Student: The target is a TIGR04338 family metallohydrolase from Actinomycetes, possibly just one domain, with this sequence: MTRPGRSSASGPPRPVRVRDGQRSRVYEAEHLVQRIFDRAVDHPVVQVAGSTVVLPPERHFGDLDGVQRYVDAVLRQAWVRARWSRAAVPVSVRSRAGTDGAHYERAGAVIAVPVHRPGRWALRELVVLHELAHHLAPDDPEAGHGPAFTHRFVELVDGTVGPEAALLLRVTYADVGVRVG

The starting design is a 63-residue minibinder: MREELKKEAMELFEKLKKKGYKVYLSITRDGIPRLGSYENPNVPFIEDKESLEKAIEEILKNQ

Predicted structure:
């Protein structure tokens, strides 16, 4: 006999929830990479895993329109559309209140970016690409920041920012103990 | 048009570099140039003449 109040038990199967066990390490690694790019204004030549590389400049955005145009430009690139079917789904960029970081809302295909102060806020290319890597994920269940996500983000960085940035990201992920699929 | 823009961006990069500007050129996987400087936070994709002119403006503004 079914229990009262368990109406969800008679509906469609719920998606399998995948544990997101490396989320904090992913953000730790990405913050380390961001600090290296911050120093690249004065010190663009860096050592990565024994190799000398020249880091490209990282784009920063002054307003939501800039972020929206960037997102649209990435999604219309032929290699992105060929690689991920979700590139055909447009993304809307909106502001979010408070001091929380950027995030992706899959239901509406929205990248929400923080606004700290009117006219003084900035967002950066690596943060926007992280959210685009969520957007491009297939519908199949996966951990939010699991090996499939980190592989996709590294690939997106490689094709958009450059192989030097992707190498730095991969090596930093490895140093922090992040699995990349 | 895309190939001519890429060639124009590459020639501009070499000219600016020769004049002592701190510039960087990178090319996306699809061959779209990004021309900027490390001091310029707005490094546009160069997809048309307008975006090339913006890239030049941003480089000169901070040099």
């Amino acid at each position: 006999m079914t229990r009262p109040g368990r109406s969800s038990a008679s509906g469609p199967p719920r998606p399998v929830r995948v544990r997101d066990g490396q989320r904090s390490r992913v953000y730790e690694a990405e913050h380390l990479v961001q600090r290296i790019f911050d120093r690249a204004v004065d010190h663009p030549v860096v050592q990565v895993a024994g190799s000398t590389v020249v880091l490209p400049p990282e784009r920063h955005f002054g307003d939501l329109d800039g972020v929206q145009r960037y997102v649209d430009a990435v999604l219309r690139q032929a290699w992105v559309r060929a690689r991920w079917s979700r590139a055909a789904v447009p993304v809307s960029v909106r502001s979010r209140a408070g001091t929380d970081g950027a995030h992706y809302e899959r239901a509406g295909a929205v990248i929400a970016v923080p606004v700290h102060r009117p006219g003084r806020w900035a967002l950066r290319e690596l943060v926007v690409l992280h959210e685009l890597a969520h957007h491009l994920a297939p519908d199949d269940p996966e951990a939010g920041h699991g090996p499939a996500f980190t592989h996709r983000f590294v690939e997106l960085v490689d094709g958009t920012v450059g192989p030097e940035a992707a190498l730095l990201l991969r090596v930093t992920y490895a140093d922090v103990g992040v699995r990349v699929g | 048009m895309r190939e001519e823009l890429k060639k124009e961006a590459m020639e501009l990069f070499e000219k600016l570099k020769k004049k002592g500007y701190k510039v960087y050129l990178s090319i996306t996987r699809d061959g779209i140039p990004r021309l900027g400087s490390y001091e310029n936070p707005n490094v546009p994709f160069i997809e048309d003449k307008e975006s090339l002119e913006k890239a030049i403006e941003e480089i000169l503004k901070n040099q």

Where do they meet?

Tutor: Nothing here is measured in a lab; both structures and outcomes are computed predictions. The target offers a stretch from Val54 to His60, mostly loop, flanked by helices bearing Val41, Tyr70, Trp79 and Asp158. The binder meets it with two strands and nearby loops.

Student: Binder loop residue Pro41 rests against target His60, and their backbones hydrogen-bond. Suppose Pro41→Tyr were present. Would predicted binding be poorer?

Tutor: No, about as good as before. Tyrosine keeps both interactions and also reaches target Val41, with no evident benefit. The starting design remains the current lead.

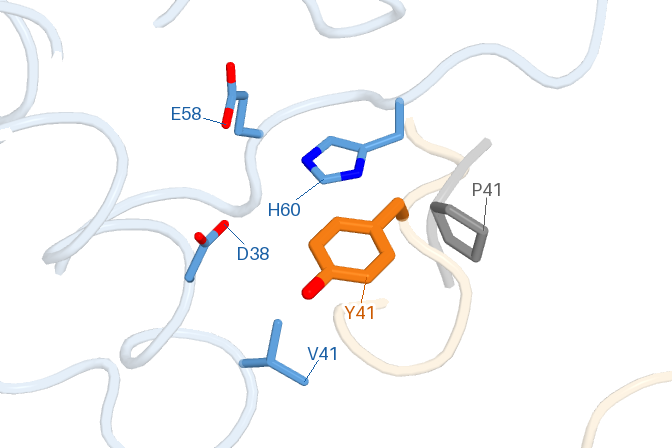
Pro41→Tyr near target Val41 and His60, with the old side chain gray, the new one orange and target residues blue. These views use one predicted model apiece and draw its polar contacts as dashes; a bond that most other predictions lack is treated as absent in the text.

Student: Binder Phe45, in the same loop, lies against target Tyr70, Ala73, Val74 and Thr160. Is predicted binding enhanced by Phe45→Ser?

Tutor: No, diminished, so the swap is dropped. Serine only grazes target Arg59, and contacts made by binder Arg29 and Val43 disappear too. A small polar side chain probably cannot cover this largely hydrophobic patch.

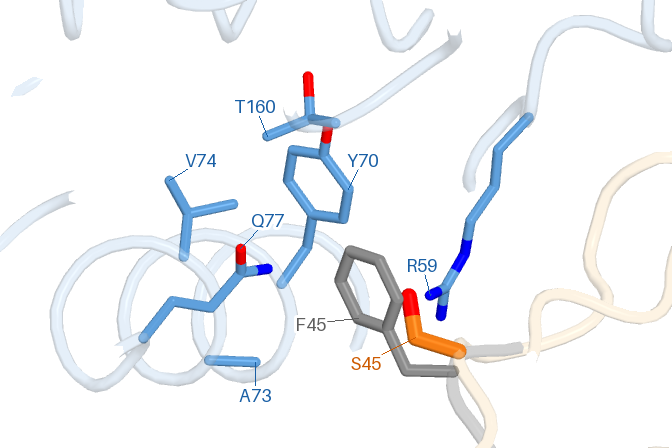
Phe45→Ser beside target Tyr70, Ala73, Val74 and Thr160.

Student: Next come Arg34→Gln, Tyr38→Phe and Asn42→Tyr together. On the binder's second strand, Arg34 forms a salt bridge with target Glu125. In the loop, Tyr38 contacts target Val41, Pro44 and Leu55 through Pro57, hydrogen-bonding to Leu55's backbone, while Asn42 hydrogen-bonds to target Arg59. True or false: this variant is predicted to bind less tightly.

Tutor: True, far less tightly, and it is discarded. No reliable bound arrangement emerges. Losing the salt bridge could matter, but three simultaneous swaps leave the cause open.

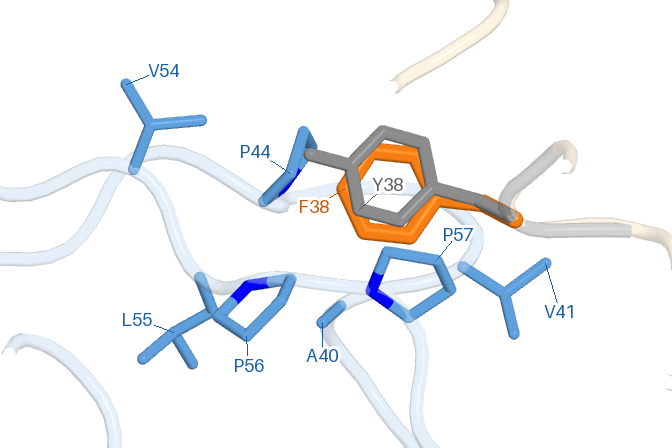
Tyr38→Phe, with the variant overlaid on the earlier design's pose, near target Val41, Pro44, Leu55 and Pro57.

Student: Does Tyr38→Asp alone, at that same spot among the target's valine, leucine and prolines, hurt predicted binding?

Tutor: Yes, severely, so tyrosine stays. The binder has no convincing placement. Aspartate likely costs twice, removing a broad ring and bringing a charge to a nonpolar surface.

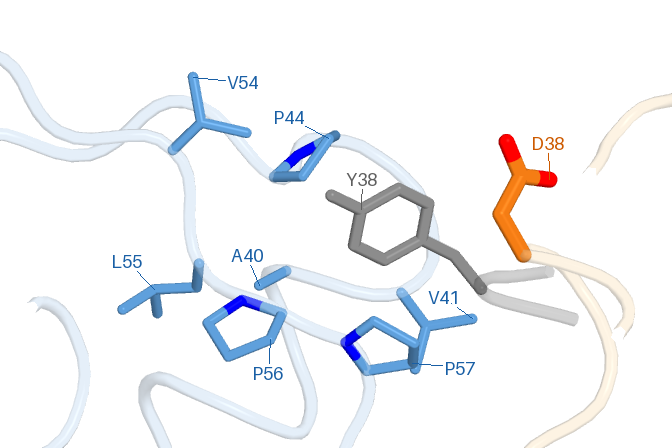
Tyr38→Asp among target Val41, Pro44, Leu55, Pro56 and Pro57.

Student: Binder loop residue Arg29 leans on target Trp79 and Gly159, shares a backbone hydrogen bond with Gly159, and pairs with Glu155 and Asp158. On the binder's second strand, Arg34 pairs with target Glu125 and Ser37 brushes target Pro57. How is predicted binding affected by Arg29→Leu, Arg34→Tyr and Ser37→Thr together?

Tutor: Very negatively, and none is kept. The complex is too uncertain to read contacts from. Removing two positive charges that face acidic residues is a plausible cause, though no swap is isolated.

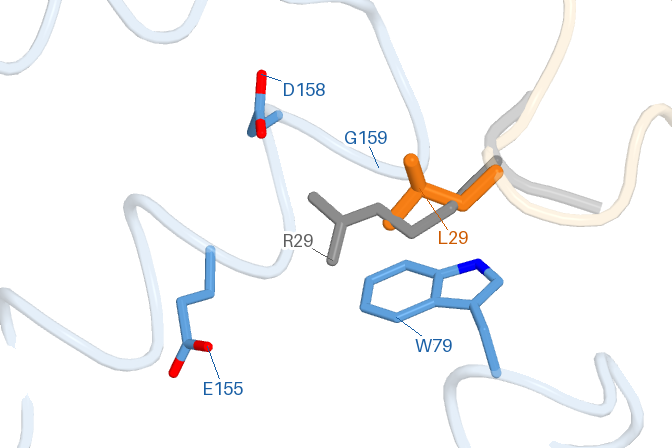
Arg29→Leu near target Trp79, Glu155, Asp158 and Gly159.

Student: Tyr24, on the binder's first strand, sits against target Leu55, Pro56 and Pro57. Can you tell me whether Tyr24→His improves predicted affinity?

Tutor: Yes, it improves, and this variant becomes the current lead. Histidine keeps both prolines and lets go of Leu55. The smaller ring may fit more comfortably, but the contacts alone don't explain the gain.

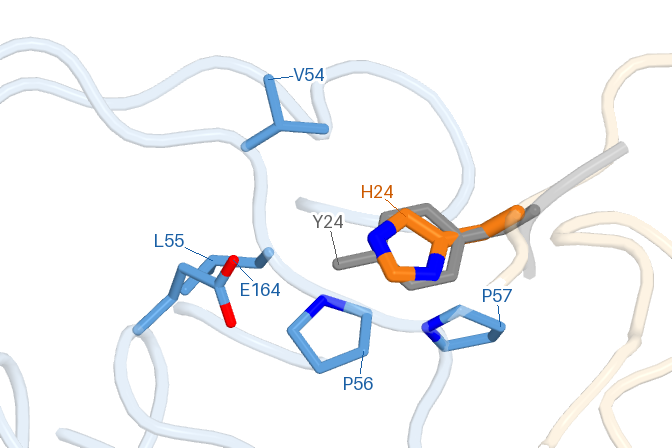
Tyr24→His beside target Leu55, Pro56 and Pro57.

Student: Binder loop residue Asp30 touches target Gln77, Ala78 and Trp79, hydrogen-bonding to the backbone of the last two. Suppose we had Asp30→Asn. Would this be a poorer binder in the prediction?

Tutor: No, about equally good, and the current lead stands. Asparagine retains only the Trp79 contact, while binder Val43 and Phe45 pick up interactions with target Arg59 and some other contacts fade. Either those shifts compensate, or the aspartate's hydrogen bonds contribute little.

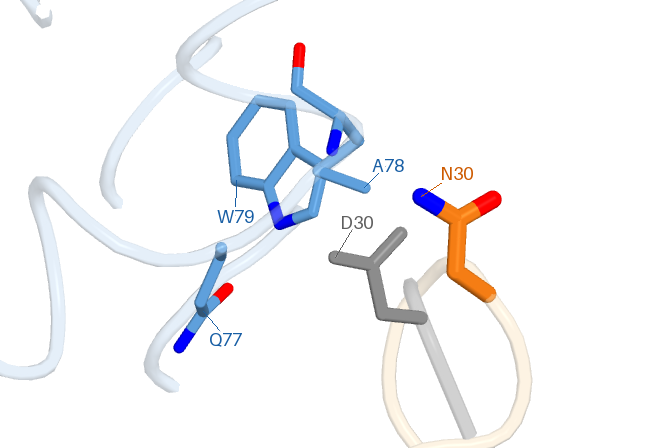
Asp30→Asn next to target Gln77, Ala78 and Trp79.

Student: Binder loop residue Val43 nestles against target Pro57 and Arg59. Does Val43→Ala enhance modelled binding?

Tutor: No, it diminishes it, so valine stays. Alanine has just a backbone hydrogen bond to Arg59, and binder Arg34 loses its hydrogen bond to the Pro57 backbone. A lone methyl group seems too small to fill the space.

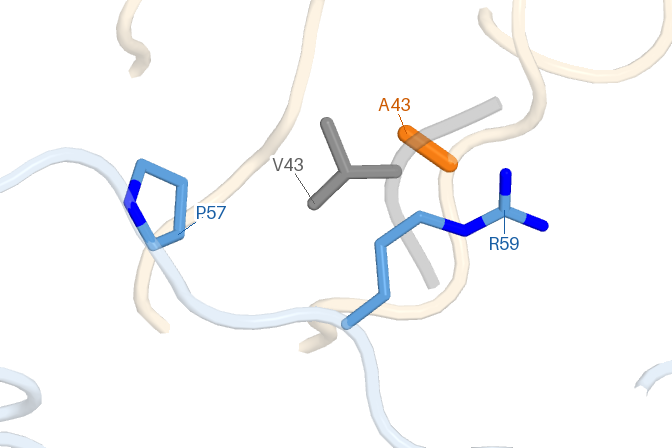
Val43→Ala near target Pro57 and Arg59.

Student: Now three binder loop swaps: Lys22→Pro, Arg29→Lys and Glu47→Asp. Lys22 has no lasting target contact, Arg29 engages target Trp79, Gly159 and Asp158, and Glu47 pairs with target Arg76. True or false: predicted binding is looser than the current lead's.

Tutor: True, so all three are dropped. Asp47 preserves its salt bridge, and Pro22 still has no steady partner. Lys29 keeps Trp79 and Gly159 but loses the bridge to Asp158. Arginine's broader charged tip may matter there, though the proline could equally be straining the binder.

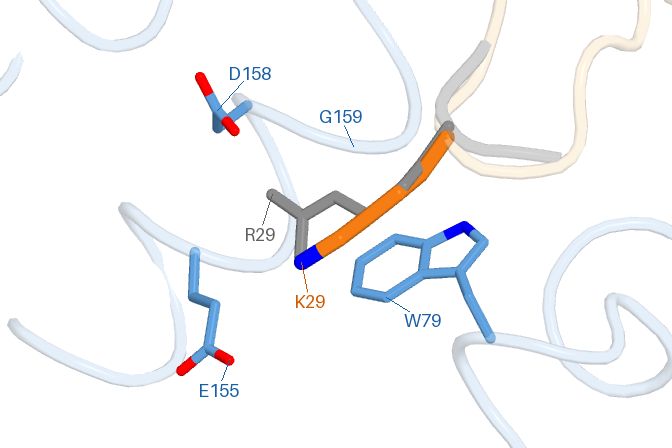
Arg29→Lys near target Trp79, Asp158 and Gly159.

Student: With His24 now in place, binder Pro41 still contacts target His60 and bonds to its backbone. Does Pro41→Tyr hurt predicted binding in this setting?

Tutor: No, it is essentially unchanged, and the swap is not adopted. Tyrosine again holds His60 and reaches target Val41, but binder Tyr38 loses touch with that valine. One contact may simply replace another.

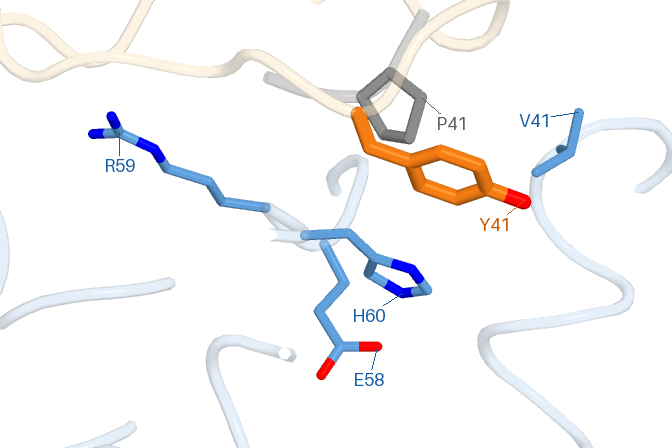
Pro41→Tyr with target Val41, Arg59 and His60.

Student: Binder loop residue Asn42 hydrogen-bonds to target Arg59. How does Asn42→Lys affect predicted binding?

Tutor: It doesn't, really, so asparagine stays. A backbone hydrogen bond links the position to Arg59, while binder Arg34 loses its bond to target Pro57. The flexible lysine can perhaps hold its charge away from the arginine.

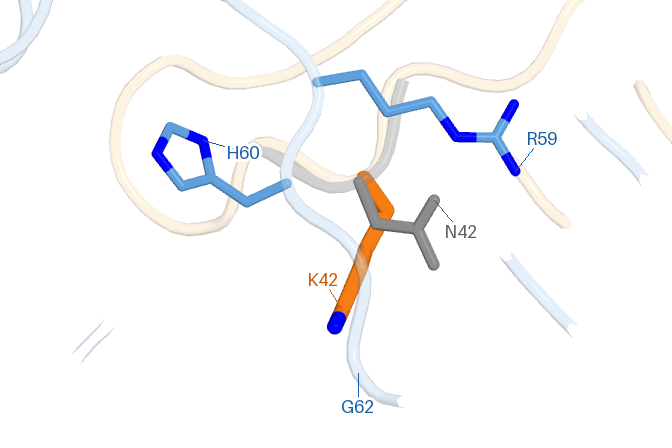
Asn42→Lys near target Arg59 and His60.

Student: In the current lead, binder Tyr38 covers target Val41, Pro44 and Pro57 and hydrogen-bonds to the Leu55 backbone. Would Tyr38→Phe by itself improve predicted affinity?

Tutor: No, it holds steady, and the current lead keeps tyrosine. Phenylalanine gives up the hydrogen bond but retains the packing and adds target Ala40 and Pro56. Set beside the aspartate result, this suggests that the ring matters more than the hydroxyl. It also shifts suspicion in the earlier triple variant toward Arg34→Gln or Asn42→Tyr, although the background differs.

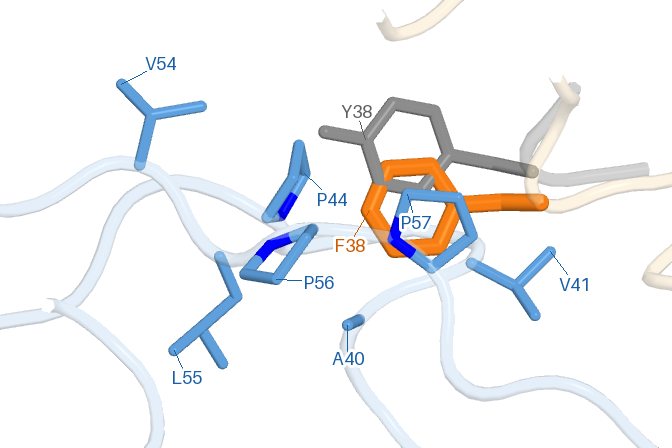
Tyr38→Phe among target Ala40, Val41, Pro44, Pro56 and Pro57.

Student: On the binder's strands, Thr28 only skims target Gln77, Gly159 and Thr160, and Ser37 skims target Pro57. Binder Pro41 has its usual hold on target His60. Suppose Thr28→Asn, Ser37→Asn and Pro41→Arg were all present. Would the design be expected to bind more poorly?

Tutor: No, better, and all three enter the current lead. Asn28 hydrogen-bonds to target Gln77, while Asn37 remains marginal. Arg41 keeps the His60 interactions and adds another hydrogen bond there. It also touches target Val41 and forms a salt bridge and a hydrogen bond with target Asp38, though it approaches the like-charged target Arg124. Elsewhere, binder Lys22 bonds to the target's Val41 backbone, while binder Arg29 loses target Gly159 and binder Phe45 loses target Ala73. The new polar links may help, but no single swap can be credited.

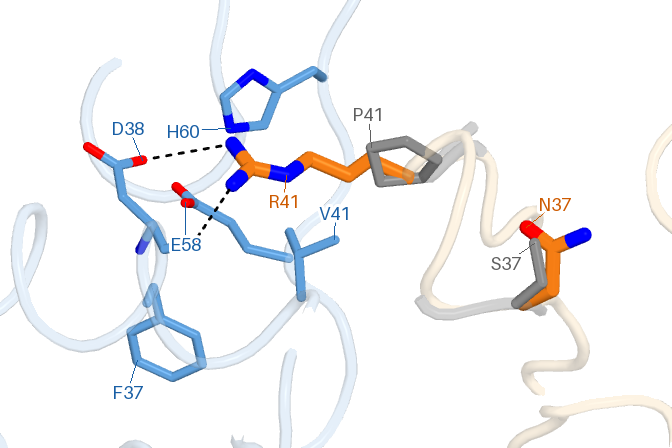
Pro41→Arg and Ser37→Asn, shown with target Asp38, Val41 and His60.

Student: So binder Arg41 now engages target Asp38, Val41 and His60. Is predicted binding enhanced by Arg41→Leu?

Tutor: No, essentially unaltered, and arginine is retained. Leucine loses Asp38 but lies against target Val41, Pro57 and His60, with the backbone hydrogen bond intact. The salt bridge therefore looks dispensable. Every residue tried here shares that backbone bond, which may explain the tolerance.

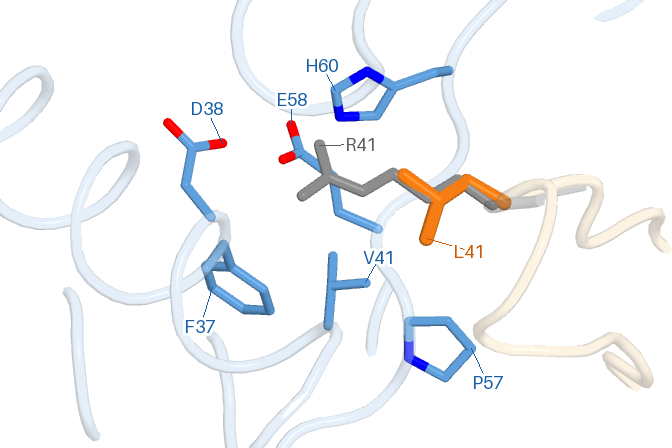
Arg41→Leu near target Asp38, Val41, Pro57 and His60.

Student: Binder loop residue Glu39 makes only glancing contact with target Val41. True or false: Glu39→Gln is predicted to bind less tightly.

Tutor: False; binding is expected to be roughly equal, and the current lead is unchanged. Glutamine is just as peripheral, though binder Arg41 loses its hydrogen bond to the backbone of target Asp38. The charge at this edge apparently matters little.

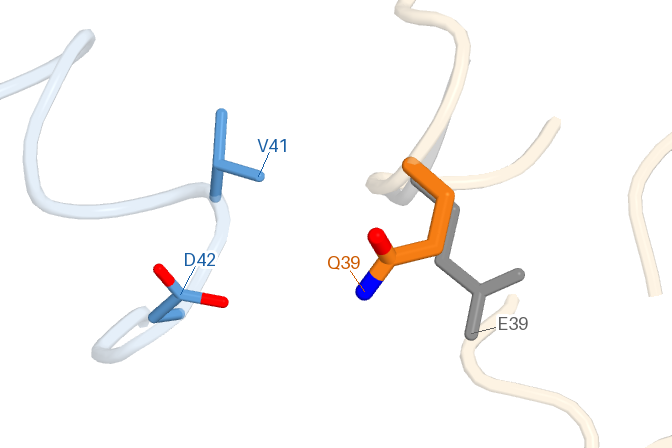
Glu39→Gln near target Val41 and Asp42.

Student: By now binder Asn42 is only in faint contact with target Arg59. Does Asn42→Glu hurt predicted binding?

Tutor: No, it helps, and the swap joins the current lead. Glutamate forms a salt bridge with Arg59, and so does Glu58 on the binder's second helix. That pairing probably outweighs the contacts shed by binder Arg41 and Phe45. Since lysine was tolerated earlier, an acid here seems a bonus rather than a requirement.

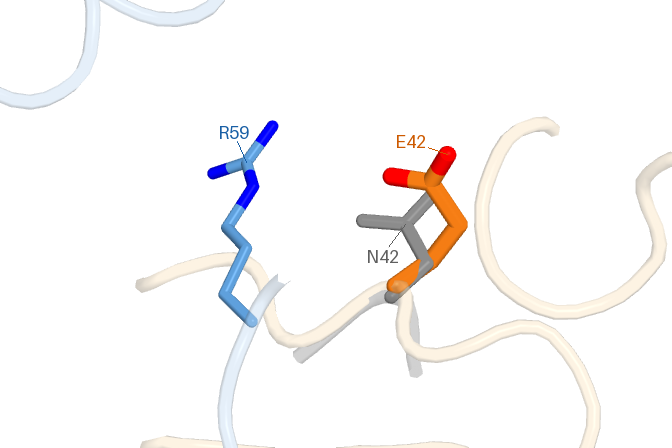
Asn42→Glu beside target Arg59.

Student: Next door, binder Val43 still sits against target Pro57 and Arg59. How is modelled binding affected by Val43→Tyr?

Tutor: Negatively, so valine remains. Tyrosine lies on target Pro56 and Pro57 but leaves Arg59. Binder Phe45 regains target Ala73 and Val74, yet binder Arg34 loses its hold on target Pro57 and Val161. With alanine also unfavorable, the space seems suited to a medium-sized side chain.

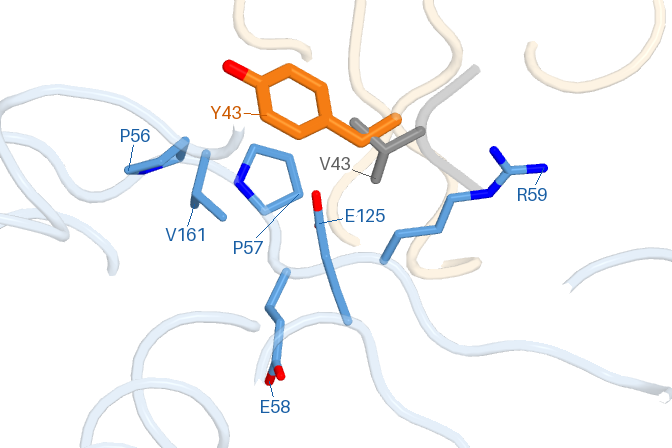
Val43→Tyr near target Pro56, Pro57, Arg59 and Val161.

Student: Binder Asn28 hydrogen-bonds to target Gln77, binder Asp30 touches target Ala78 and Trp79 and bonds to their backbone, and binder Phe45 rests on target Tyr70. Do Asn28→Val, Asp30→Lys and Phe45→Leu together improve predicted affinity?

Tutor: No, it drops sharply, and the variant is set aside. No trustworthy docking remains. The swaps remove a hydrogen-bonding amide, reverse a charge and replace an aromatic ring, and their effects cannot be separated.

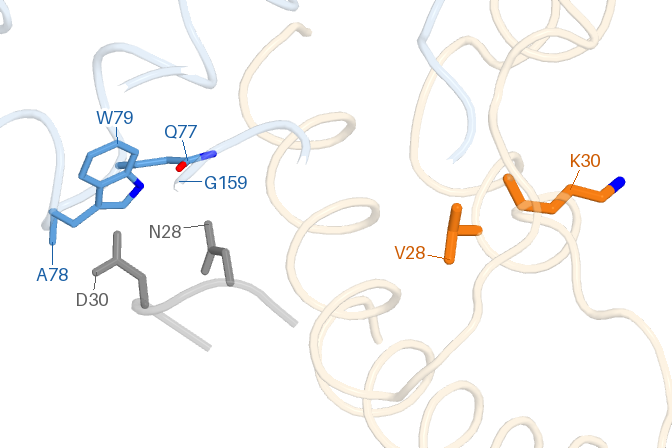
Asp30→Lys and Asn28→Val, with the variant overlaid on the earlier design's pose, near target Gln77, Ala78 and Trp79.

Student: Which design comes out best overall?

Tutor: The one carrying Tyr24→His, Thr28→Asn, Ser37→Asn, Pro41→Arg and Asn42→Glu. It is predicted to bind far better than the start, with a confidently modelled interface. Its sequence is: MREELKKEAMELFEKLKKKGYKVHLSINRDGIPRLGNYENREVPFIEDKESLEKAIEEILKNQ

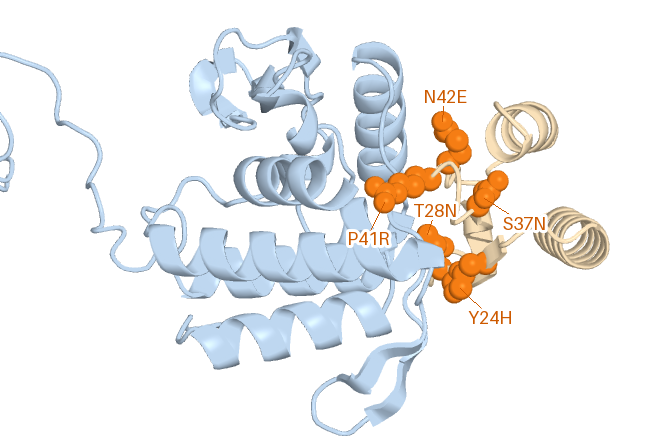
The whole final complex, with the target pale blue, the binder pale orange and side chains that differ from the start as orange spheres.

Student: What does this target want from a binder?

Tutor: The predictions favor well-fitted nonpolar contacts with complementary charges around them. At binder position 38, they favor an aromatic ring over target Val41, Pro44 and Pro57. They prefer histidine to tyrosine at 24, against the target's Pro56 and Pro57, along with valine at 43 and phenylalanine at 45, facing target Tyr70.

Among the charges, glutamate at binder position 42, opposite target Arg59, has the clearest support. Binder Arg29 and Arg34, facing target Asp158 and Glu125, look worth keeping, and Asn28 offers a hydrogen bond to target Gln77, but these were changed only in combinations. Binder position 41 accepts varied side chains, all keeping the backbone bond to target His60.

The predictions argue against aspartate at binder position 38, serine at 45, a much smaller or larger residue at 43, and removing the two arginines amid other swaps.